Tuning an antibody against a Spirochaetales thioredoxin family protein

The target is a thioredoxin family protein from a Spirochaetales bacterium, possibly a single domain of it: MESSALSEIRTWVDDNQLTLLVFTTPDCGVCNALKPKIEQLAEGHELLQVRYVDMEATPEIAGQYGVFAVPVYILSVQGREAIRFARYFGVHEIEDAVERYSSLLQDN

The starting antibody Fv, with its heavy and light chains each numbered sequentially, is: VH: EVQLQQSGAELVKPGASVKISCKASGYTFTDYDMNWVKQSRGKSLEWIGYIYPSDGETNYNQRFKGKATLTVDKSSSTAYIQLNSLTSEDSAVYYCARLHFRRDLGMDYWGQGTSVTVSS VL: DIVMTQTTSSLSASLGDRVTISCRASQDISDGLNWYQQKPDGTVKLLLYYTSRLQSGVPSRFSGSGSGTDYSLTISNLEPEDIATYYCQQLIDLPKTFGGGTKLEIK

Backbone model:
Amino acid sequence: MESSALSEIRTWVDDNQLTLLVFTTPDCGVCNALKPKIEQLAEGHELLQVRYVDMEATPEIAGQYGVFAVPVYILSVQGREAIRFARYFGVHEIEDAVERYSSLLQDN
Amino acid sequence: EVQLQQSGAELVKPGASVKISCKASGYTFTDYDMNWVKQSRGKSLEWIGYIYPSDGETNYNQRFKGKATLTVDKSSSTAYIQLNSLTSEDSAVYYCARLHFRRDLGMDYWGQGTSVTVSS
Amino acid sequence: DIVMTQTTSSLSASLGDRVTISCRASQDISDGLNWYQQKPDGTVKLLLYYTSRLQSGVPSRFSGSGSGTDYSLTISNLEPEDIATYYCQQLIDLPKTFGGGTKLEIK
Repeated sequence: MESSALSEIRTWVDDNQLTLLVFTTPDCGVCNALKPKIEQLAEGHELLQVRYVDMEATPEIAGQYGVFAVPVYILSVQGREAIRFARYFGVHEIEDAVERYSSLLQDN
Repeated sequence: EVQLQQSGAELVKPGASVKISCKASGYTFTDYDMNWVKQSRGKSLEWIGYIYPSDGETNYNQRFKGKATLTVDKSSSTAYIQLNSLTSEDSAVYYCARLHFRRDLGMDYWGQGTSVTVSS
Repeated sequence: DIVMTQTTSSLSASLGDRVTISCRASQDISDGLNWYQQKPDGTVKLLLYYTSRLQSGVPSRFSGSGSGTDYSLTISNLEPEDIATYYCQQLIDLPKTFGGGTKLEIK
């Protein structure tokens, strides 16, 4: 039986055209540094919705997504995971992916 | 109590390979990524890459792909870097350094460094 | 690559002085910056992470500040053990680049 928090996240992914699910912890320096970059990215892309999961507060949600490190960014397109950024990535890769999928969705 | 003990200095010929060890103690080896950093004489630090000990997944700085190979032995809590096709440009001190992948507080503990000298 | 610049490569100061070491990024790094100390014997320690957070065991005479592209490490009341080279490192993009270092000498 999945928790109400996990169910809410899955519904949110299904209900939105472009979602970025972000796994963080409070002490993660990279996570904190990237947060304003991600928020600025969301302001520039109308379709993009962003949600944060604190892995220390809800480790069971991270487990259900197979997330073992922070930060992790999961970009879903029309309810389906398109790309996952974990361990080895830079902020520019997230920005490029969001731009690409946002453009494809708006062109259709 | 956290300790990263590296193997000793290496003097090697051009074209050879060298393998440096980094033995971890005082913490849960699989809770931390093991990073490797190069420092050429009198120069800045260069990040080489890291390995995730739990599954052996590696990630490399593009400048070191083909030069460096990272491995671990979980049973001995030891990380390794192998440097191939050595040239004088590979002469440097090589450090291992851990990083907690869930907290990312930076590379908080470093090995003592291993000097590699490639003689012409 | 994000270029990290420490324009002062070497600095001399007296015991008890206040010293500021600068680090500039080629683009906004949103406080995603660590400071490392390398002693003359080669040992390296993390001093600060996320610009201003002190690592456990680091004396409070070390402090960090800055935003955007401009950051600094301040050492108040210099002590002999502060003879070292100080490196900044950015955390937001790969490769995780370091500054060129600032060597601190005490006269």

All structures and binding effects here are model predictions and should not be taken as experimental findings.

The first step is heavy p.Arg102Phe. The arginine lies against target Phe68 and hydrogen-bonds through its backbone to Thr25. In this variant, predicted recognition of the target is far poorer, so the starting design remains the parent sequence, the one each step builds on. The model cannot place the variant reliably. A rigid ring may fit badly where a flexible, charged chain sat.

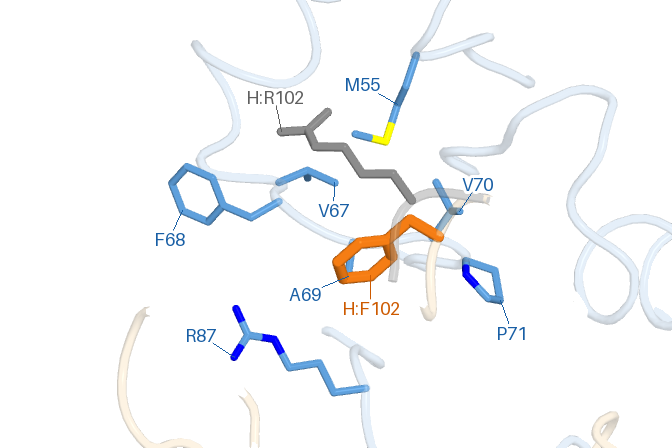
Heavy p.Arg102Phe overlaid on the parent's pose near target Phe68, Val70 and Pro71, with the old side chain gray, the new one orange and target residues blue. Throughout, dashed lines are the polar contacts of just the one model drawn; the text follows the consensus of the predictions, so the two can differ.

The next step pairs heavy p.Asp104Val with light p.Leu94Tyr. The aspartate touches target Val30, and the leucine rests on the target loop residues Tyr88 and Phe89. With the parent sequence as the baseline, the pair sharply lowers predicted affinity and is dropped. No dependable pose emerges. Tyrosine might crowd that aromatic loop, but either substitution could be responsible.

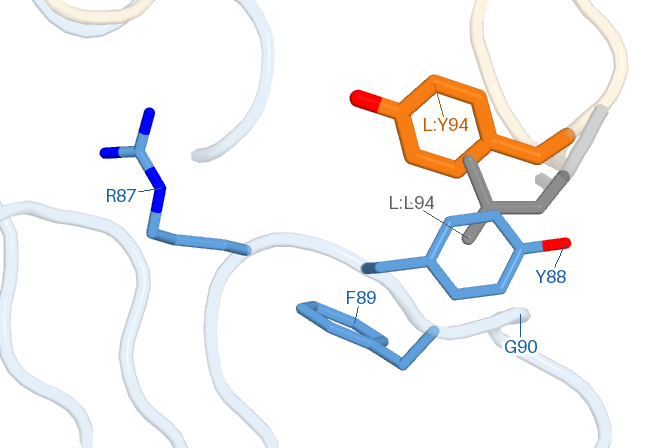
Light p.Leu94Tyr beside target Tyr88, Phe89 and Gly90.

Heavy p.Tyr52Ser comes with light p.Leu91Met. The tyrosine leans on target Arg87, and the leucine on Val30. This binder is expected to bind much less avidly than the parent sequence, which stays. Its position on the target is uncertain, and the effects of losing a ring and reshaping a hydrophobic contact cannot be separated.

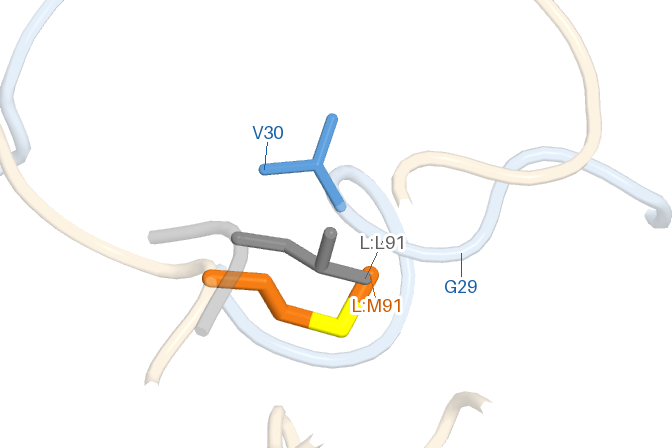
Light p.Leu91Met beside target Gly29 and Val30.

Heavy p.Asp55Met changes a CDR-H2 residue with no consistent target contact. From what the model says, it likely diminishes binding, and it is not kept. The methionine only grazes target Phe68, which does not explain the decline. Removing a negative charge near target Arg87 is one possible cause.

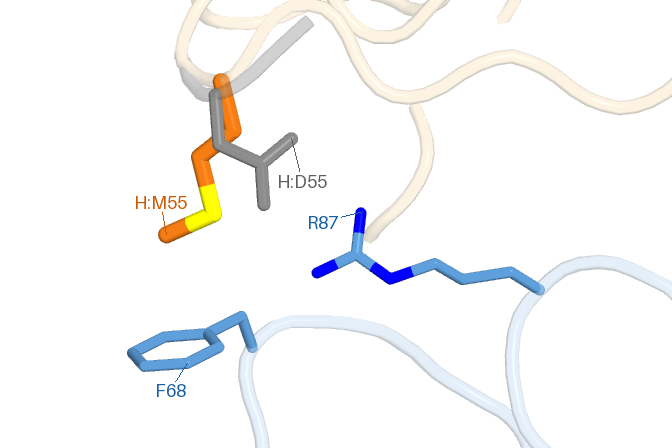
Heavy p.Asp55Met with target Phe68 and Arg87.

Heavy p.Tyr52Phe, p.Arg102Thr and p.Arg103Ser are then combined with light p.Asp93Ser. Heavy Tyr52 touches target Arg87, heavy Arg102 meets Thr25 and Phe68, and heavy Arg103 forms a salt bridge with Glu56. Light Asp93 sits against target Gly90, Val91 and His92, hydrogen-bonding to the Val91 backbone and to His92. Predicted recognition is far poorer in this variant, and it is set aside. The model finds no trustworthy pose, perhaps because so many polar contacts are disturbed together.

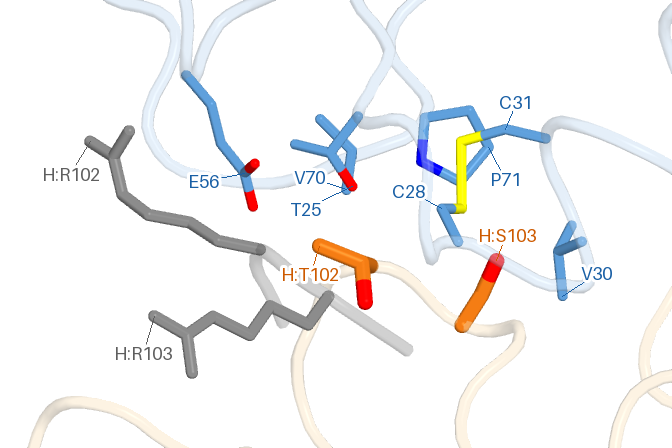
Heavy p.Arg102Thr and p.Arg103Ser overlaid on the parent's pose near target Thr25, Glu56 and Val70.

Light p.Leu91Phe and p.Ile92Arg alter neighbors in CDR-L3. The leucine contacts target Val30, while the isoleucine touches Leu34 and shares a backbone hydrogen bond with Val91. Against the parent baseline, computed affinity falls steeply, so neither is retained. The binding geometry is unresolved, but a bulky ring and a charge plausibly suit this aliphatic patch poorly.

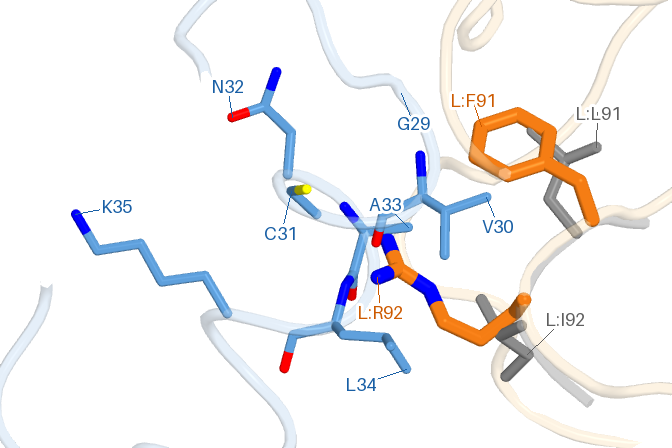
Light p.Leu91Phe and p.Ile92Arg overlaid on the parent's pose near target Val30, Ala33 and Leu34.

Light p.Ser30Thr adds a methyl group to a CDR-L1 residue that touches Ala33 in a target helix. The model expects this binder to bind more avidly, and it becomes the parent sequence. The threonine hydrogen-bonds to the backbone of target Ala33 and nestles against Pro36 and Lys37. Its branch probably fills space while orienting the hydroxyl, enough to outweigh a lost salt bridge between light Asp28 and target Lys37.

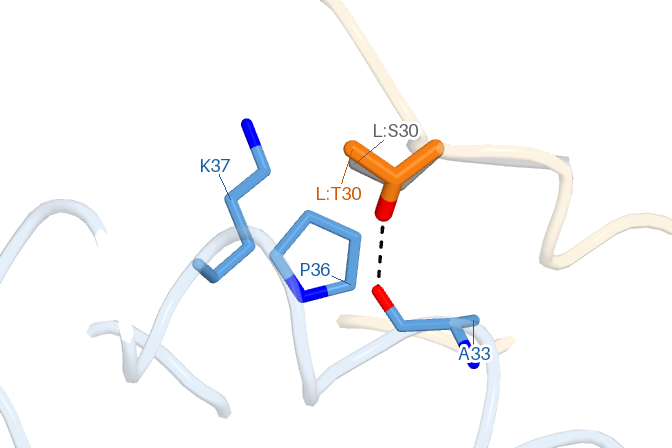
Light p.Ser30Thr with target Ala33, Pro36 and Lys37.

Heavy p.Tyr50Trp and p.Phe101Tyr join light p.Ile92Arg and p.Leu94Asn. Heavy Tyr50 lies on target Arg87 and Tyr88 and hydrogen-bonds to the Arg87 backbone. Heavy Phe101 touches target Ala69 and pairs backbones with Val70. Light Ile92 meets target Leu34 and Val91, and light Leu94 meets Tyr88 and Phe89. From what the model says, the set likely diminishes binding greatly, and it is discarded. With no reliable pose, added bulk and added polarity at hydrophobic contacts both remain suspects.

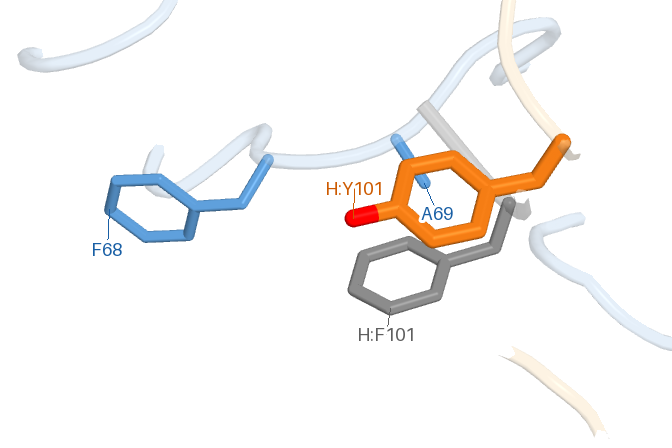
Heavy p.Phe101Tyr overlaid on the parent's pose beside target Phe68 and Ala69.

Heavy p.Tyr50Phe is tried with light p.Gly32Leu, p.Tyr50Val and p.Leu94Val. Heavy Tyr50 and light Leu94 contact the target loop from Arg87 to Phe89. Light Gly32 brushes target Ala33, and light Tyr50 covers Gly29, Asn32 and Ala33. Modelled recognition is far poorer in this variant, leaving the parent sequence unchanged. Light Leu32 reaches target Val30, Ala33 and Leu34, but light Val50 has no lasting contact, and heavy Phe50 and light Val94 keep only Tyr88. Light Asp28 regains its salt bridge, while several other contacts slip. The valines may be too short, or the leucine may wedge the surfaces apart.

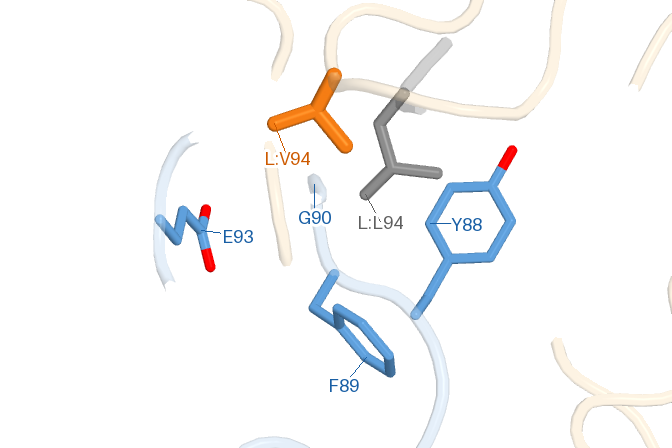
Light p.Leu94Val with target Tyr88, Phe89 and Gly90.

Heavy p.Arg103Ser is next tested alone. In the current parent, the arginine only skims target Asp27, Cys28 and Val70. The substitution keeps predicted affinity about at baseline and is not adopted. Serine makes similarly faint contacts, and heavy Tyr50 loses its hydrogen bond to target Arg87. Neither that bond nor a long, charged side chain at heavy 103 appears essential.

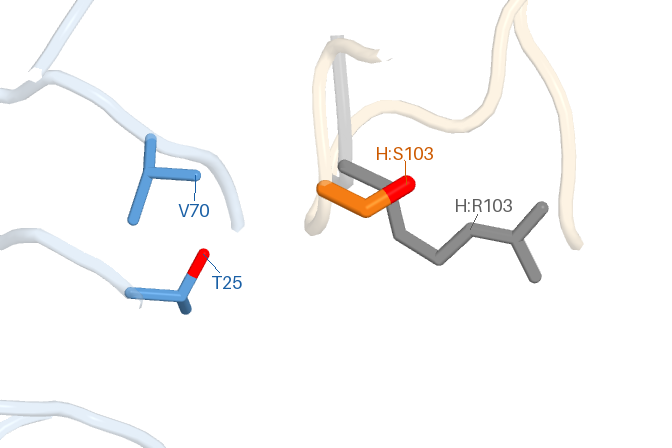
Heavy p.Arg103Ser with target Thr25 and Val70.

Heavy p.Tyr50Phe returns, now with heavy p.Asp104Ser. The tyrosine contacts target Arg87 and Tyr88, and the aspartate touches Val30. This binder is predicted to bind more avidly than the parent sequence, and both substitutions carry forward. Phenylalanine keeps both neighbors without the hydrogen bond, and serine settles against target Cys28. A small neutral residue may be easier to bury here than a carboxylate, though the gain belongs to the pair.

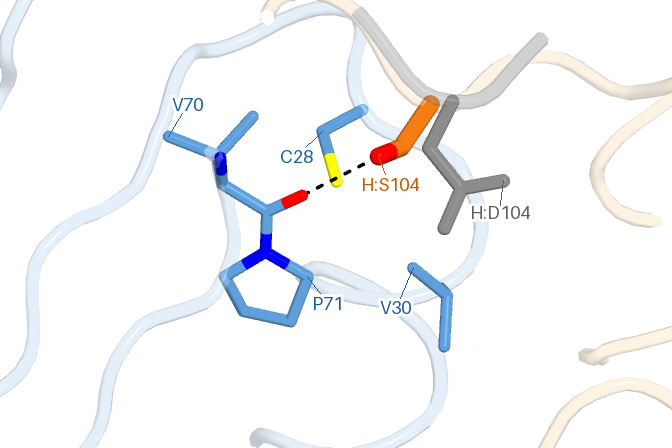
Heavy p.Asp104Ser among target Cys28, Val30, Val70 and Pro71.

Heavy p.Asp31Asn, p.Tyr52Asp and p.Arg103Lys accompany light p.Leu94Ile. Heavy Asp31 has no regular contact, heavy Tyr52 lies against target Phe68 and Arg87, and heavy Arg103 makes only glancing contacts. Light Leu94 rests on target Tyr88 and Phe89. From what the model says, the combination likely enhances binding, and it becomes the parent sequence. Heavy Asp52 forms a salt bridge with target Arg87, and light Ile94 extends its contact to Gly90. Heavy Asn31 and Lys103 remain peripheral. Charge pairing and closer packing are plausible reasons, although neither is tested alone.

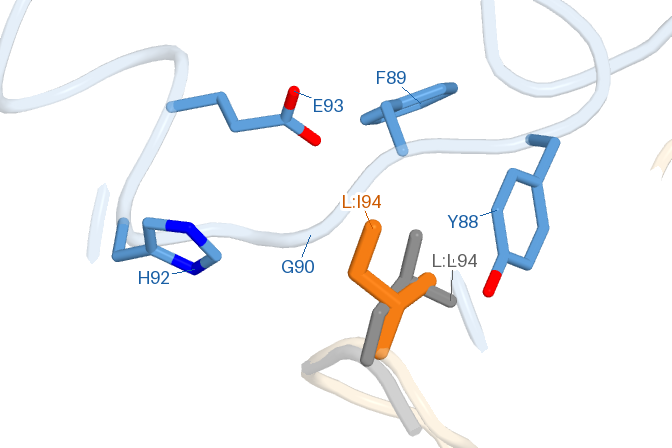
Light p.Leu94Ile beside target Tyr88, Phe89, Gly90 and His92.

Heavy p.Ser104Thr enlarges a residue that now sits against target Val70. Predicted recognition is intact in this variant, at about the parent's level, so serine stays. Threonine touches target Val30 and hydrogen-bonds to the Val70 backbone. The site seems to accept either small hydroxyl side chain.

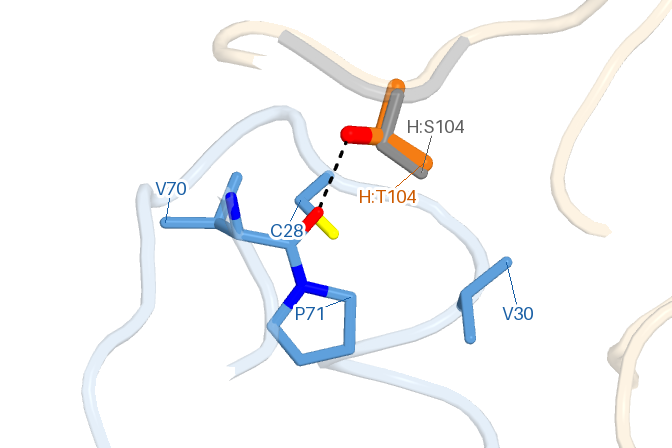
Heavy p.Ser104Thr with target Val30 and Val70.

Heavy p.Leu105Arg is combined with light p.Thr30Tyr, p.Tyr50His and p.Arg53Leu. Heavy Leu105 touches target Asp27, while light Arg53 forms a salt bridge with it and hydrogen-bonds to the Pro26 backbone. Light Thr30 and Tyr50 line the target helix between Gly29 and Lys37. Relative to the parent sequence, the set greatly lowers predicted affinity and is dropped. Heavy Arg105 and Lys103 both form salt bridges with target Asp27, but light Leu53 loses touch and light Tyr49 gives up its hydrogen bond to Asp27. Light Tyr30 keeps only target Lys37, and light His50 loses Gly29. The new charge pairs apparently cannot offset the looser light-chain fit.

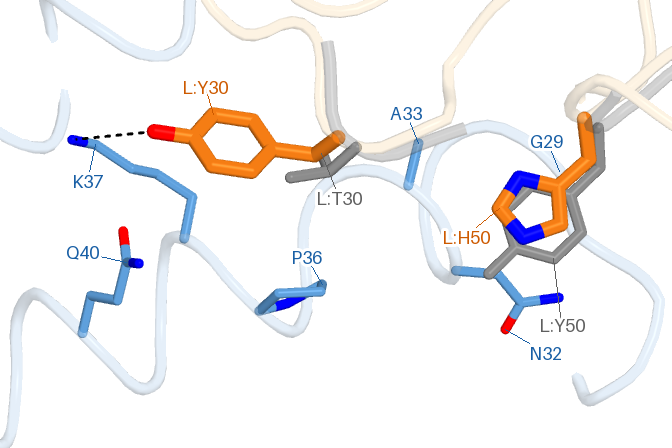
Light p.Thr30Tyr and p.Tyr50His along target Asn32, Ala33, Pro36 and Lys37.

Heavy p.His100Asp changes a CDR-H3 residue that has no persistent target contact. The model expects this binder to bind more avidly than the parent sequence, and the substitution is kept. Aspartate has no persistent contact either, so direct interactions do not explain the gain. An effect on loop shape or local charge is possible.

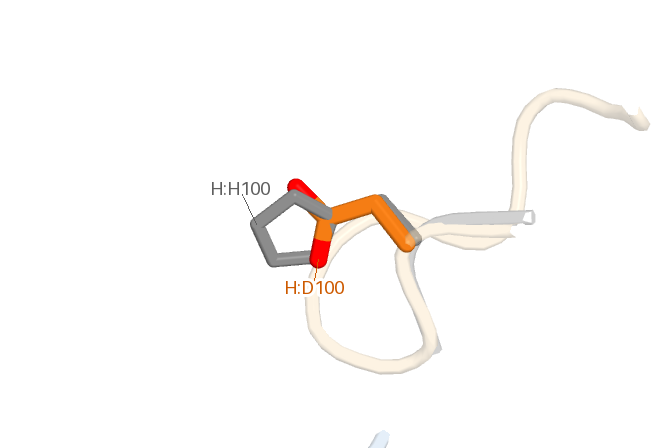
Heavy p.His100Asp, with no target residue near enough to be drawn.

That variant is the best design overall, with a confidently modelled interface and far better predicted binding than the start. It carries heavy p.Asp31Asn, p.Tyr50Phe, p.Tyr52Asp, p.His100Asp, p.Arg103Lys and p.Asp104Ser, plus light p.Ser30Thr and p.Leu94Ile.

Its sequence is: VH: EVQLQQSGAELVKPGASVKISCKASGYTFTNYDMNWVKQSRGKSLEWIGFIDPSDGETNYNQRFKGKATLTVDKSSSTAYIQLNSLTSEDSAVYYCARLDFRKSLGMDYWGQGTSVTVSS VL: DIVMTQTTSSLSASLGDRVTISCRASQDITDGLNWYQQKPDGTVKLLLYYTSRLQSGVPSRFSGSGSGTDYSLTISNLEPEDIATYYCQQLIDIPKTFGGGTKLEIK

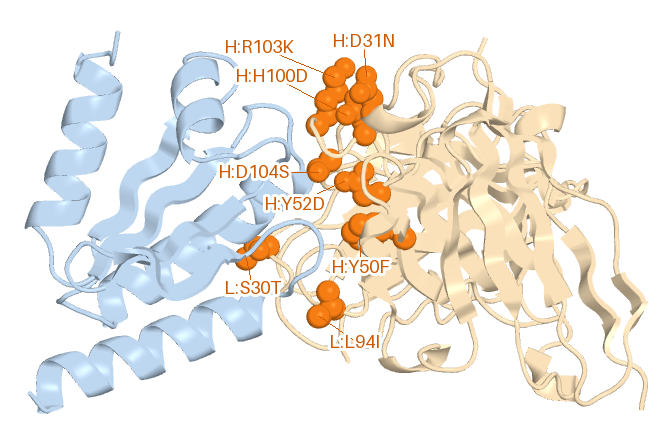
The whole final complex, with the target pale blue, the binder pale orange and side chains that differ from the start as orange spheres.

The predictions favor acidic partners for target Arg87, supplied by heavy Asp33 and Asp52, and hydrophobic cover for Tyr88 and Phe89, supplied by heavy Trp47, heavy Phe50 and light Ile94. The target loop from Phe68 to Val70 takes the ring and backbone of heavy Phe101, with a small hydroxyl residue at heavy 104. Along the target helix, the favored arrangement is threonine at light 30, tyrosine at light 50, and aliphatic residues at light 91 and 92 against Val30 and Leu34. Light Asp93 hydrogen-bonds to target Val91 and His92, while light Tyr49 and Arg53 hold target Asp27. Many of these residues are supported by their modelled contacts and by grouped substitutions, not by individual tests.

Heavy 103 appears tolerant, and aspartate is favored at heavy 100 despite its lack of contact. The predictions argue against phenylalanine at heavy 102 and methionine at heavy 55. More tentatively, they discourage bulky or charged replacements at the hydrophobic CDR-L3 positions, and giving up the light chain's fit along the helix in exchange for extra salt bridges.